# Designing a nanobody against a bacterial DUF4242 domain-containing protein

Target sequence: MPRVVFTHAVLDPALWASKHSERVTAFASWGTNVVDYLSADGGDTVAVSVDVHDLAAMQAALGSPEIAAAKQAHGVVEPITMLVEQG

Starting nanobody, numbered sequentially along the chain: DVQLVESGGGSVQAGGSLRLSCAASGKIRRILIMGWFRQAPGKEREGVAAGLTAGPSIYYADSVKGRFTVSLDNAENTVYLQMNSLKPEDTALYYCAALATTVDSPYPGSFSIYWGQGTQVTVSS

Folding the sequences together gives this model.
Amino acid sequence: MPRVVFTHAVLDPALWASKHSERVTAFASWGTNVVDYLSADGGDTVAVSVDVHDLAAMQAALGSPEIAAAKQAHGVVEPITMLVEQG
Amino acid sequence: DVQLVESGGGSVQAGGSLRLSCAASGKIRRILIMGWFRQAPGKEREGVAAGLTAGPSIYYADSVKGRFTVSLDNAENTVYLQMNSLKPEDTALYYCAALATTVDSPYPGSFSIYWGQGTQVTVSS
């Protein structure tokens, strides 16, 4: 069960942070232990980590219109970098 | 653009084996995940198996654990599904999927999911 980190810029870090429960819900079918990270200097870079128990479901979700809409509503700025736990 | 081409589907008797393969081609910067989904008549599409290209992590649906093996050839952008001890319940249209970044995106780190056309697997009792 890999831990995955998505890191990217956001339009509004406080808005993005306020959407934590929406991310937990959006990831629930494929991931657990959702943890948010903000830039220590108050900048616009954020990250979210998640433990992935269903890579196939994550794959489908990341390409879905539902996730695209959530990224827009949460103020996500492309590009998004996906990091995986080194095993 | 990115194209996925599946092969290896067919008809077998219960207890038999099939090996599916799927090659991705086109303007790919990086494939992150390759996997297999299936859809039986009257059912929702479900994930079967998937692997991360950057590490050893592999996923299997509970219904196929111990019978199916997914493997990736990152140099050829190819994923395989070895299906052993096949059951009639495994009858479905099997789709290859790839989560990838492409060189044609205005956001080079953006992900897109690509689907193959599907290959039929039929298991008779």

All structures here are models, and every verdict on binding is a prediction drawn from them rather than a measurement.

## CDR1 and CDR3

Problem: Only candidates that improve binding are worth keeping. Does G35V qualify?

Solution: It does not; predicted binding goes down, so the starting design remains the template. In CDR1, G35 only grazes target Q59, whereas valine rests against target A56 and Q59. Binder I113 gains contact with target A60, but binder F37 loses it, A50 leaves target A56, and Y59 loses its hydrogen bond to target D54. The added bulk probably displaces its neighbors.

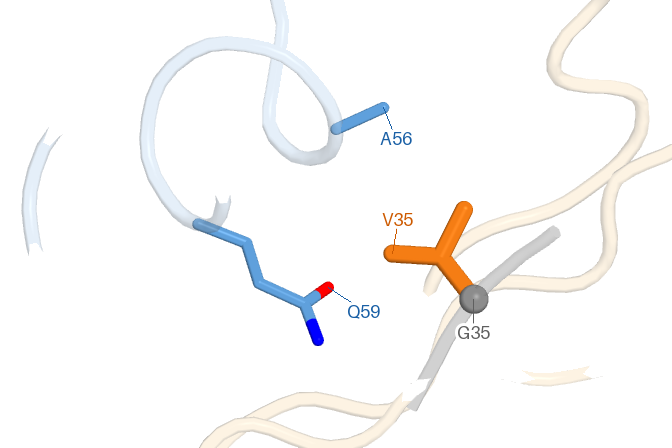
G35V beside target A56 and Q59, with the old side chain gray, the new one orange and target residues blue. The close-ups each come from a single predicted structure, whose polar contacts are dashed; the text follows the consensus of the predictions, so the two can differ.

Problem: Should we worry that I33V might damage binding?

Solution: No, it is predicted to enhance binding, and this candidate becomes the template. The shorter CDR1 side chain gives up target L55 while keeping its contact and backbone hydrogen bond with target Q59. These contacts do not explain the gain.

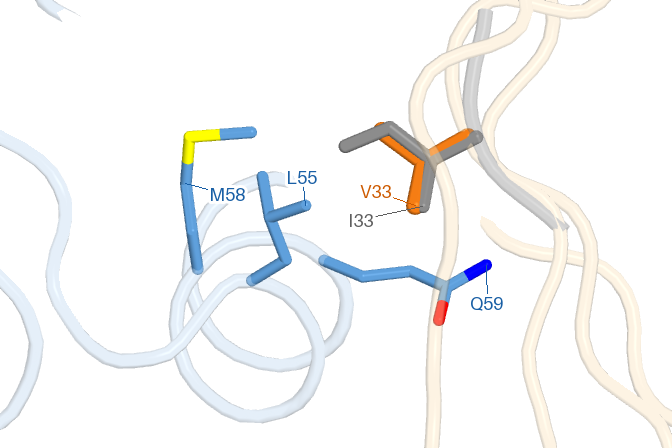
I33V with target L55, M58 and Q59.

Problem: Does L32K/I113M leave affinity intact?

Solution: No, predicted affinity drops sharply, and the template stands. In CDR1, lysine still touches target M82, but brings a charge to a nonpolar partner. In CDR3, methionine keeps target Q59 and trades target G63 for A60. Binder S110 also loses its hydrogen bond to target E78. Either mutation could be responsible.

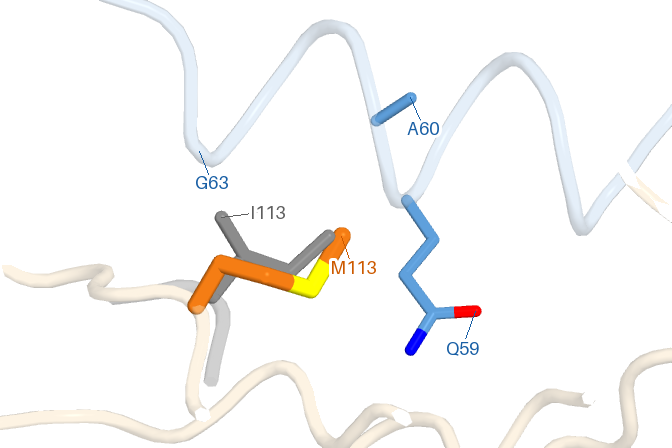
I113M with target Q59, A60 and G63.

Problem: Does Y107K/F111W earn a place by improving binding?

Solution: It does not; modeled binding falls steeply. Both mutations lie in CDR3. Y107 leans on target E78, which lysine hardly reaches despite its opposite charge. Tryptophan keeps the hydrophobic partners of F111, target F6, I80 and M82, and adds L62. Lost tyrosine packing or an oversized ring could be the cause.

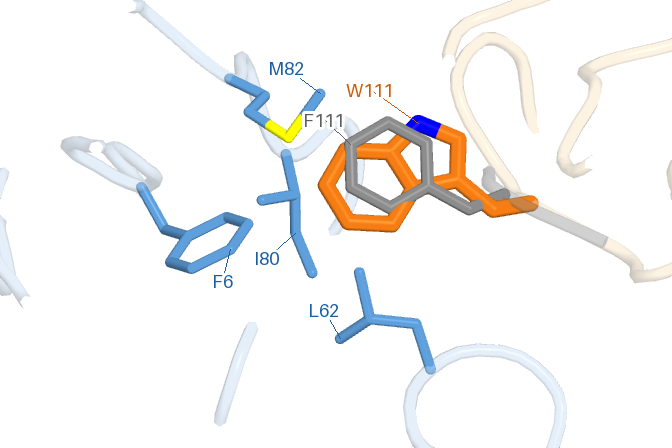
F111W with target F6, L62, I80 and M82.

Problem: Is there reason to fear that L99G harms binding?

Solution: Yes, binding is predicted to worsen greatly. This CDR3 leucine sits against target L62, while glycine merely brushes target Q59. Binder V33 loses its backbone hydrogen bond to target Q59, and F111 leaves target I80. New contacts, from binder F37 to target Q59 and from Y107 and S110 to target P79, do not compensate. Leucine likely fills a hydrophobic space and steadies the loop.

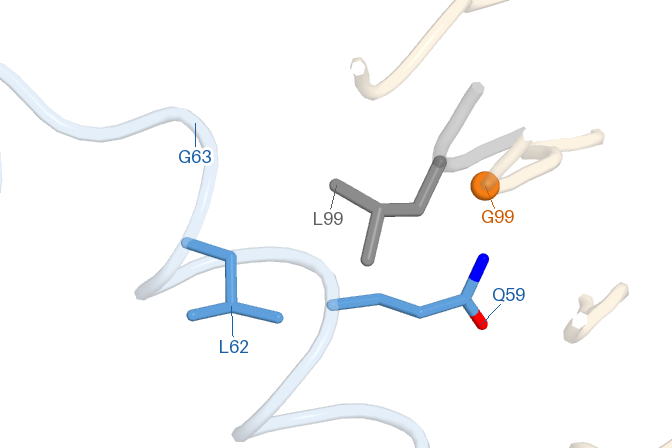
L99G with target Q59, L62 and G63.

## CDR2 and the neighboring loops

Problem: Is affinity preserved with G55S/I113V?

Solution: Predicted affinity actually increases, making this the new template. In CDR2, G55 has no lasting contact, while serine just reaches target E85. In CDR3, valine keeps target G63 and releases Q59. Serine might steady its loop, or valine might fit the target helix more comfortably, but neither is tested alone.

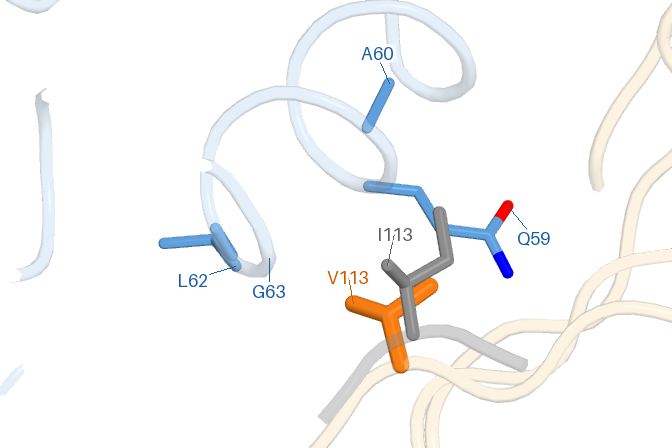
I113V with target Q59, A60, L62 and G63.

Problem: If stronger binding is the requirement, does G51R meet it?

Solution: It does not; computed binding goes down. Glycine and arginine alike only skim target L55, so the contacts offer no explanation. Perhaps CDR2 has little room for a large side chain here.

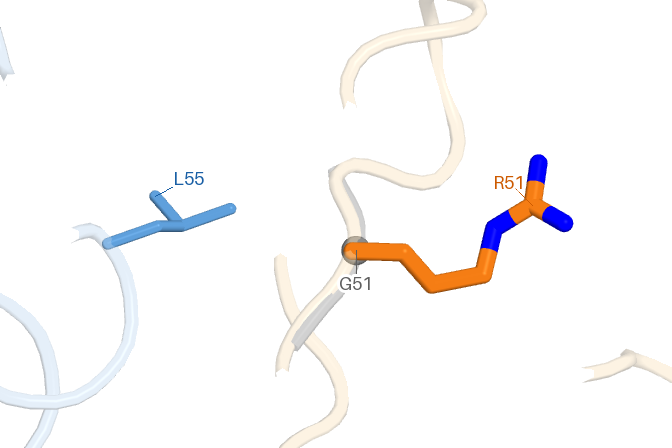
G51R with target L55.

Problem: Should L52A/Y59L make us uneasy about binding?

Solution: Yes, predicted binding is far worse. In the template's CDR2, L52 meets target P2, L55 and V84, while Y59 lies along target H53 through A56 and hydrogen-bonds to D54. The candidate cannot be placed reliably on the target, so its contacts are unknown. Shrinking both side chains plausibly removes too much of this loop's support.

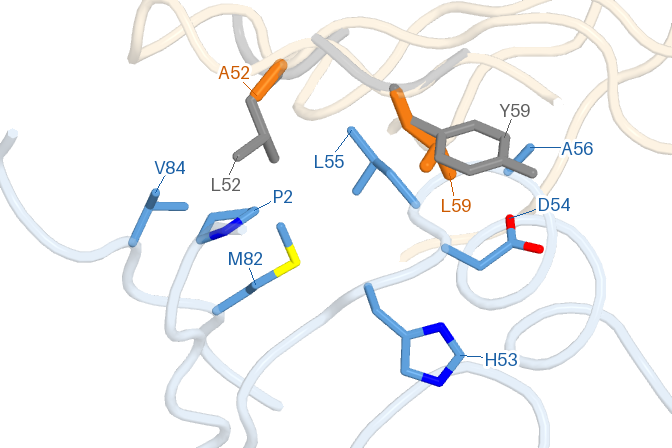
L52A/Y59L laid onto the earlier design's pose, with target P2, H53, D54, L55, A56, M82 and V84.

Problem: Does affinity hold up under R30S/L52F?

Solution: It is predicted to rise, and the candidate becomes the template. Neither residue at CDR1 position 30 touches the target consistently. At 52, phenylalanine keeps target L55 and V84 and exchanges P2 for V4, a strand residue. Better filling of this hydrophobic patch is a reasonable guess, though R30S may contribute indirectly.

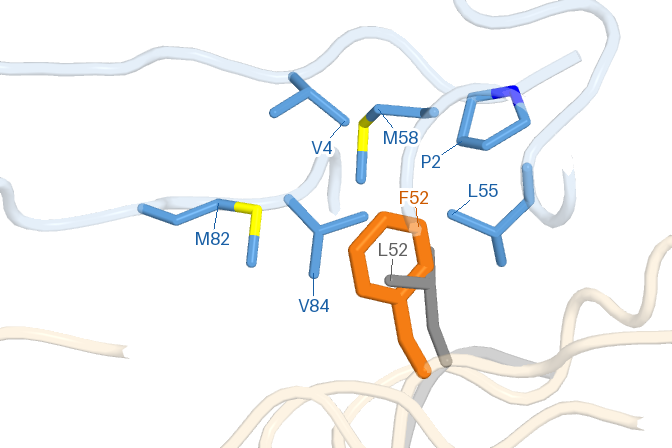
L52F with target P2, V4, L55, M58, M82 and V84.

Problem: Does F52M/A98L qualify as an improvement in binding?

Solution: It does not; predicted binding is about flat, so the template is kept. Methionine covers target V4, L55 and V84, as phenylalanine does, and also reaches P2. In CDR3, leucine at 98 stays as marginal to target Q59 as alanine. Position 52 seems to accept a large nonpolar side chain without needing a ring, unless the mutations offset each other.

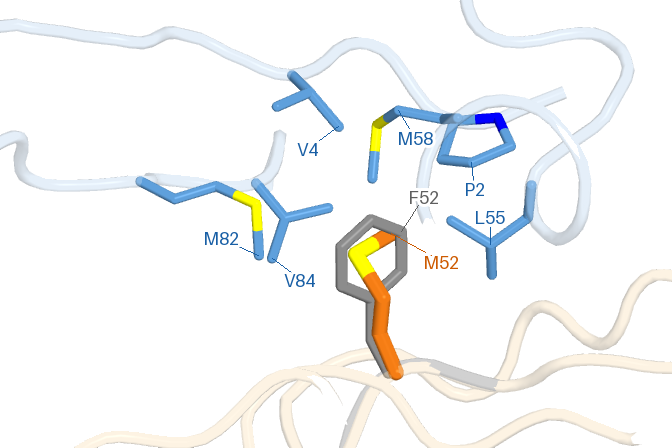
F52M with target P2, V4, L55, M58, M82 and V84.

## Around target E78, L62 and D54

Problem: Is S110D a cause for concern about binding?

Solution: Yes, binding is expected to weaken. The CDR3 serine hydrogen-bonds to target E78, whereas aspartate puts a negative charge beside that acid. Binder Y107 also loses its hold on target E78. Repulsion and the missing hydrogen bond probably both contribute.

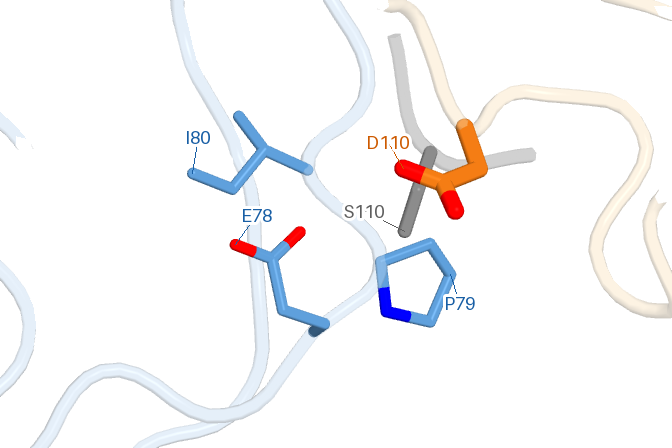
S110D with target E78, P79 and I80.

Problem: Does G51W/L99F keep affinity intact?

Solution: No, modeled affinity drops a long way. Tryptophan, like glycine, scarcely meets target L55. Phenylalanine retains the contacts L99 now makes, target L62 and M82, and adds Q59. Binder Y59 gains target P2 but loses A56 and D54, hydrogen bond included. Bulk at 51 may distort CDR2, which would fit G51R, but L99F could share the blame.

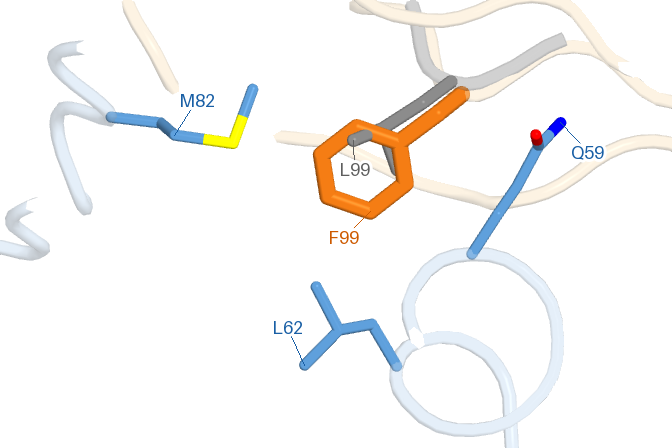
L99F with target Q59, L62 and M82.

Problem: Does Y59H pass the test of improving binding?

Solution: It does not; predicted binding declines. Histidine hydrogen-bonds to the backbone of target H53 and still touches D54, but forfeits tyrosine's hydrogen bond to D54 and its packing with target L55 and A56. Tyrosine's longer reach and hydroxyl appear to suit this partly polar, partly nonpolar surface.

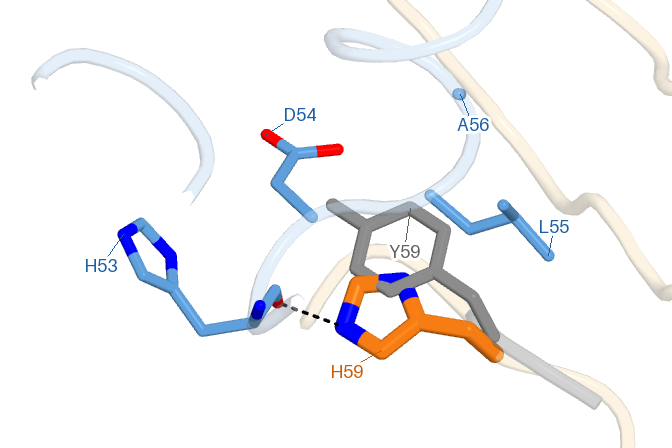
Y59H with target H53, D54, L55 and A56.

Problem: Need we worry about binding with V33I/P106S?

Solution: No, the prediction leaves binding about where it was, and the template stays. V33 now touches target L55 and Q59, while isoleucine touches only Q59. CDR3 position 106 has no stable contact either way. Valine's earlier advantage may depend on its surroundings, or P106S may mask it.

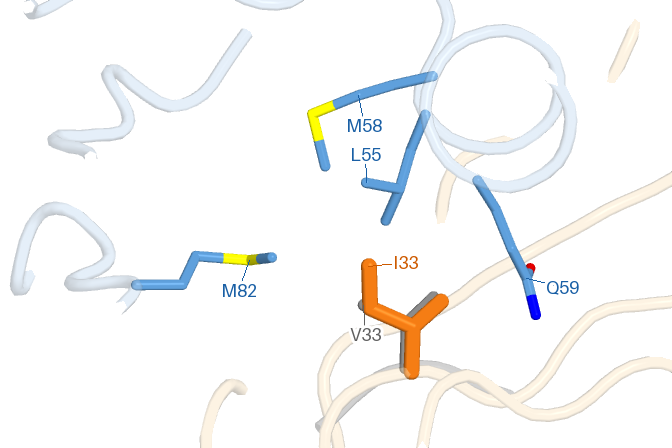
V33I with target L55, M58, Q59 and M82.

Problem: Is affinity maintained with L99Y/S110I?

Solution: No, computed affinity falls heavily. Tyrosine keeps leucine's contacts with target L62 and M82. Isoleucine rests on target E78 but cannot replace serine's hydrogen bond. Binder Y107 loses target E78, and F111 loses target F6 and I80. The larger pair may push CDR3 out of position, though their effects cannot be separated.

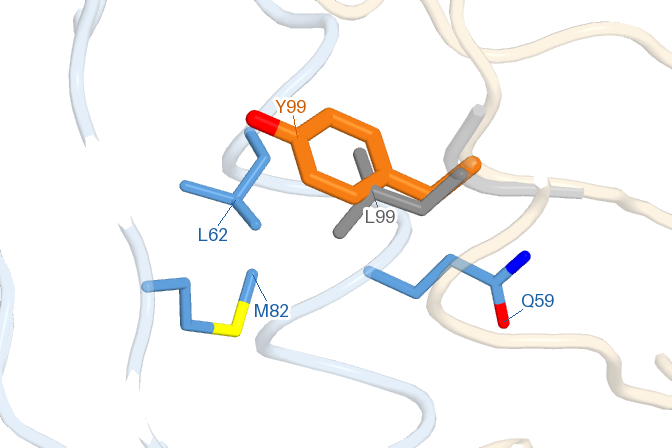
L99Y with target Q59, L62 and M82.

Problem: Does Y107F merit keeping on the grounds of better binding?

Solution: It does not; predicted binding is essentially level. Both rings lie against target E78, which suggests that the ring supplies the contact and the hydroxyl adds little.

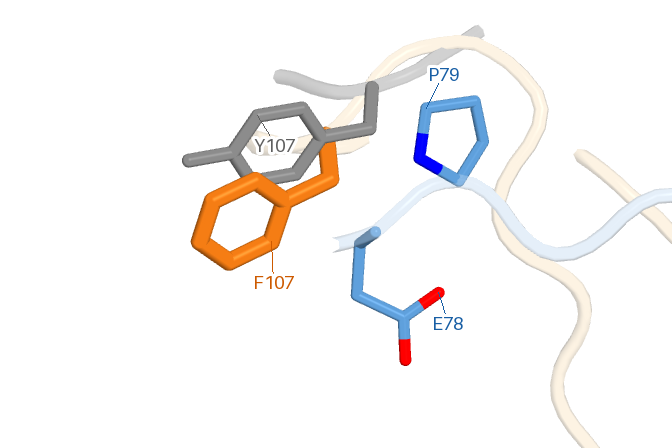
Y107F with target E78 and P79.

## What the target asks of a binder

The best design carries R30S/I33V/L52F/G55S/I113V. It is predicted to bind far better than the start, and its interface is modeled with confidence.

Final sequence: DVQLVESGGGSVQAGGSLRLSCAASGKIRSILVMGWFRQAPGKEREGVAAGFTASPSIYYADSVKGRFTVSLDNAENTVYLQMNSLKPEDTALYYCAALATTVDSPYPGSFSVYWGQGTQVTVSS

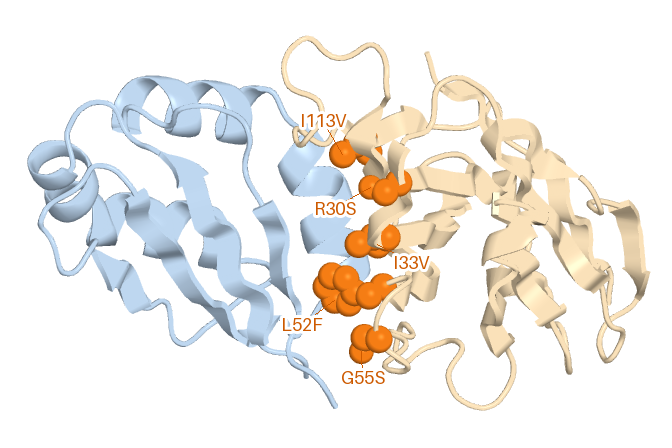
The final complex, with the target pale blue, the binder pale orange and side chains that differ from the start as orange spheres.

The predictions favor well-fitted hydrophobic side chains across the target's strands and helix. Binder position 52 suits phenylalanine, or perhaps methionine, against target V4, L55 and V84. Binder L99 covers target L62 and M82, F111 covers those along with target F6 and I80, and L32 also meets target M82. Along the helix, the favored design places V33 by target L55 and Q59, V113 by target G63, and framework F37 and W115 by target A60.

Among polar contacts, the models favor tyrosine at binder 59 for target D54, and serine at 110 for target E78, with an aromatic ring at 107 alongside. The backbone of binder A97 keeps its hydrogen bond to target Q59.

The predictions argue against replacing the binder's glycines at 35 and 51 with bulkier residues, stripping the side chain from 99, shortening Y59, or placing an acid near target E78. Larger rings at 99 and 111 and lysine at 32 and 107 also look risky, though they appear only in paired mutations.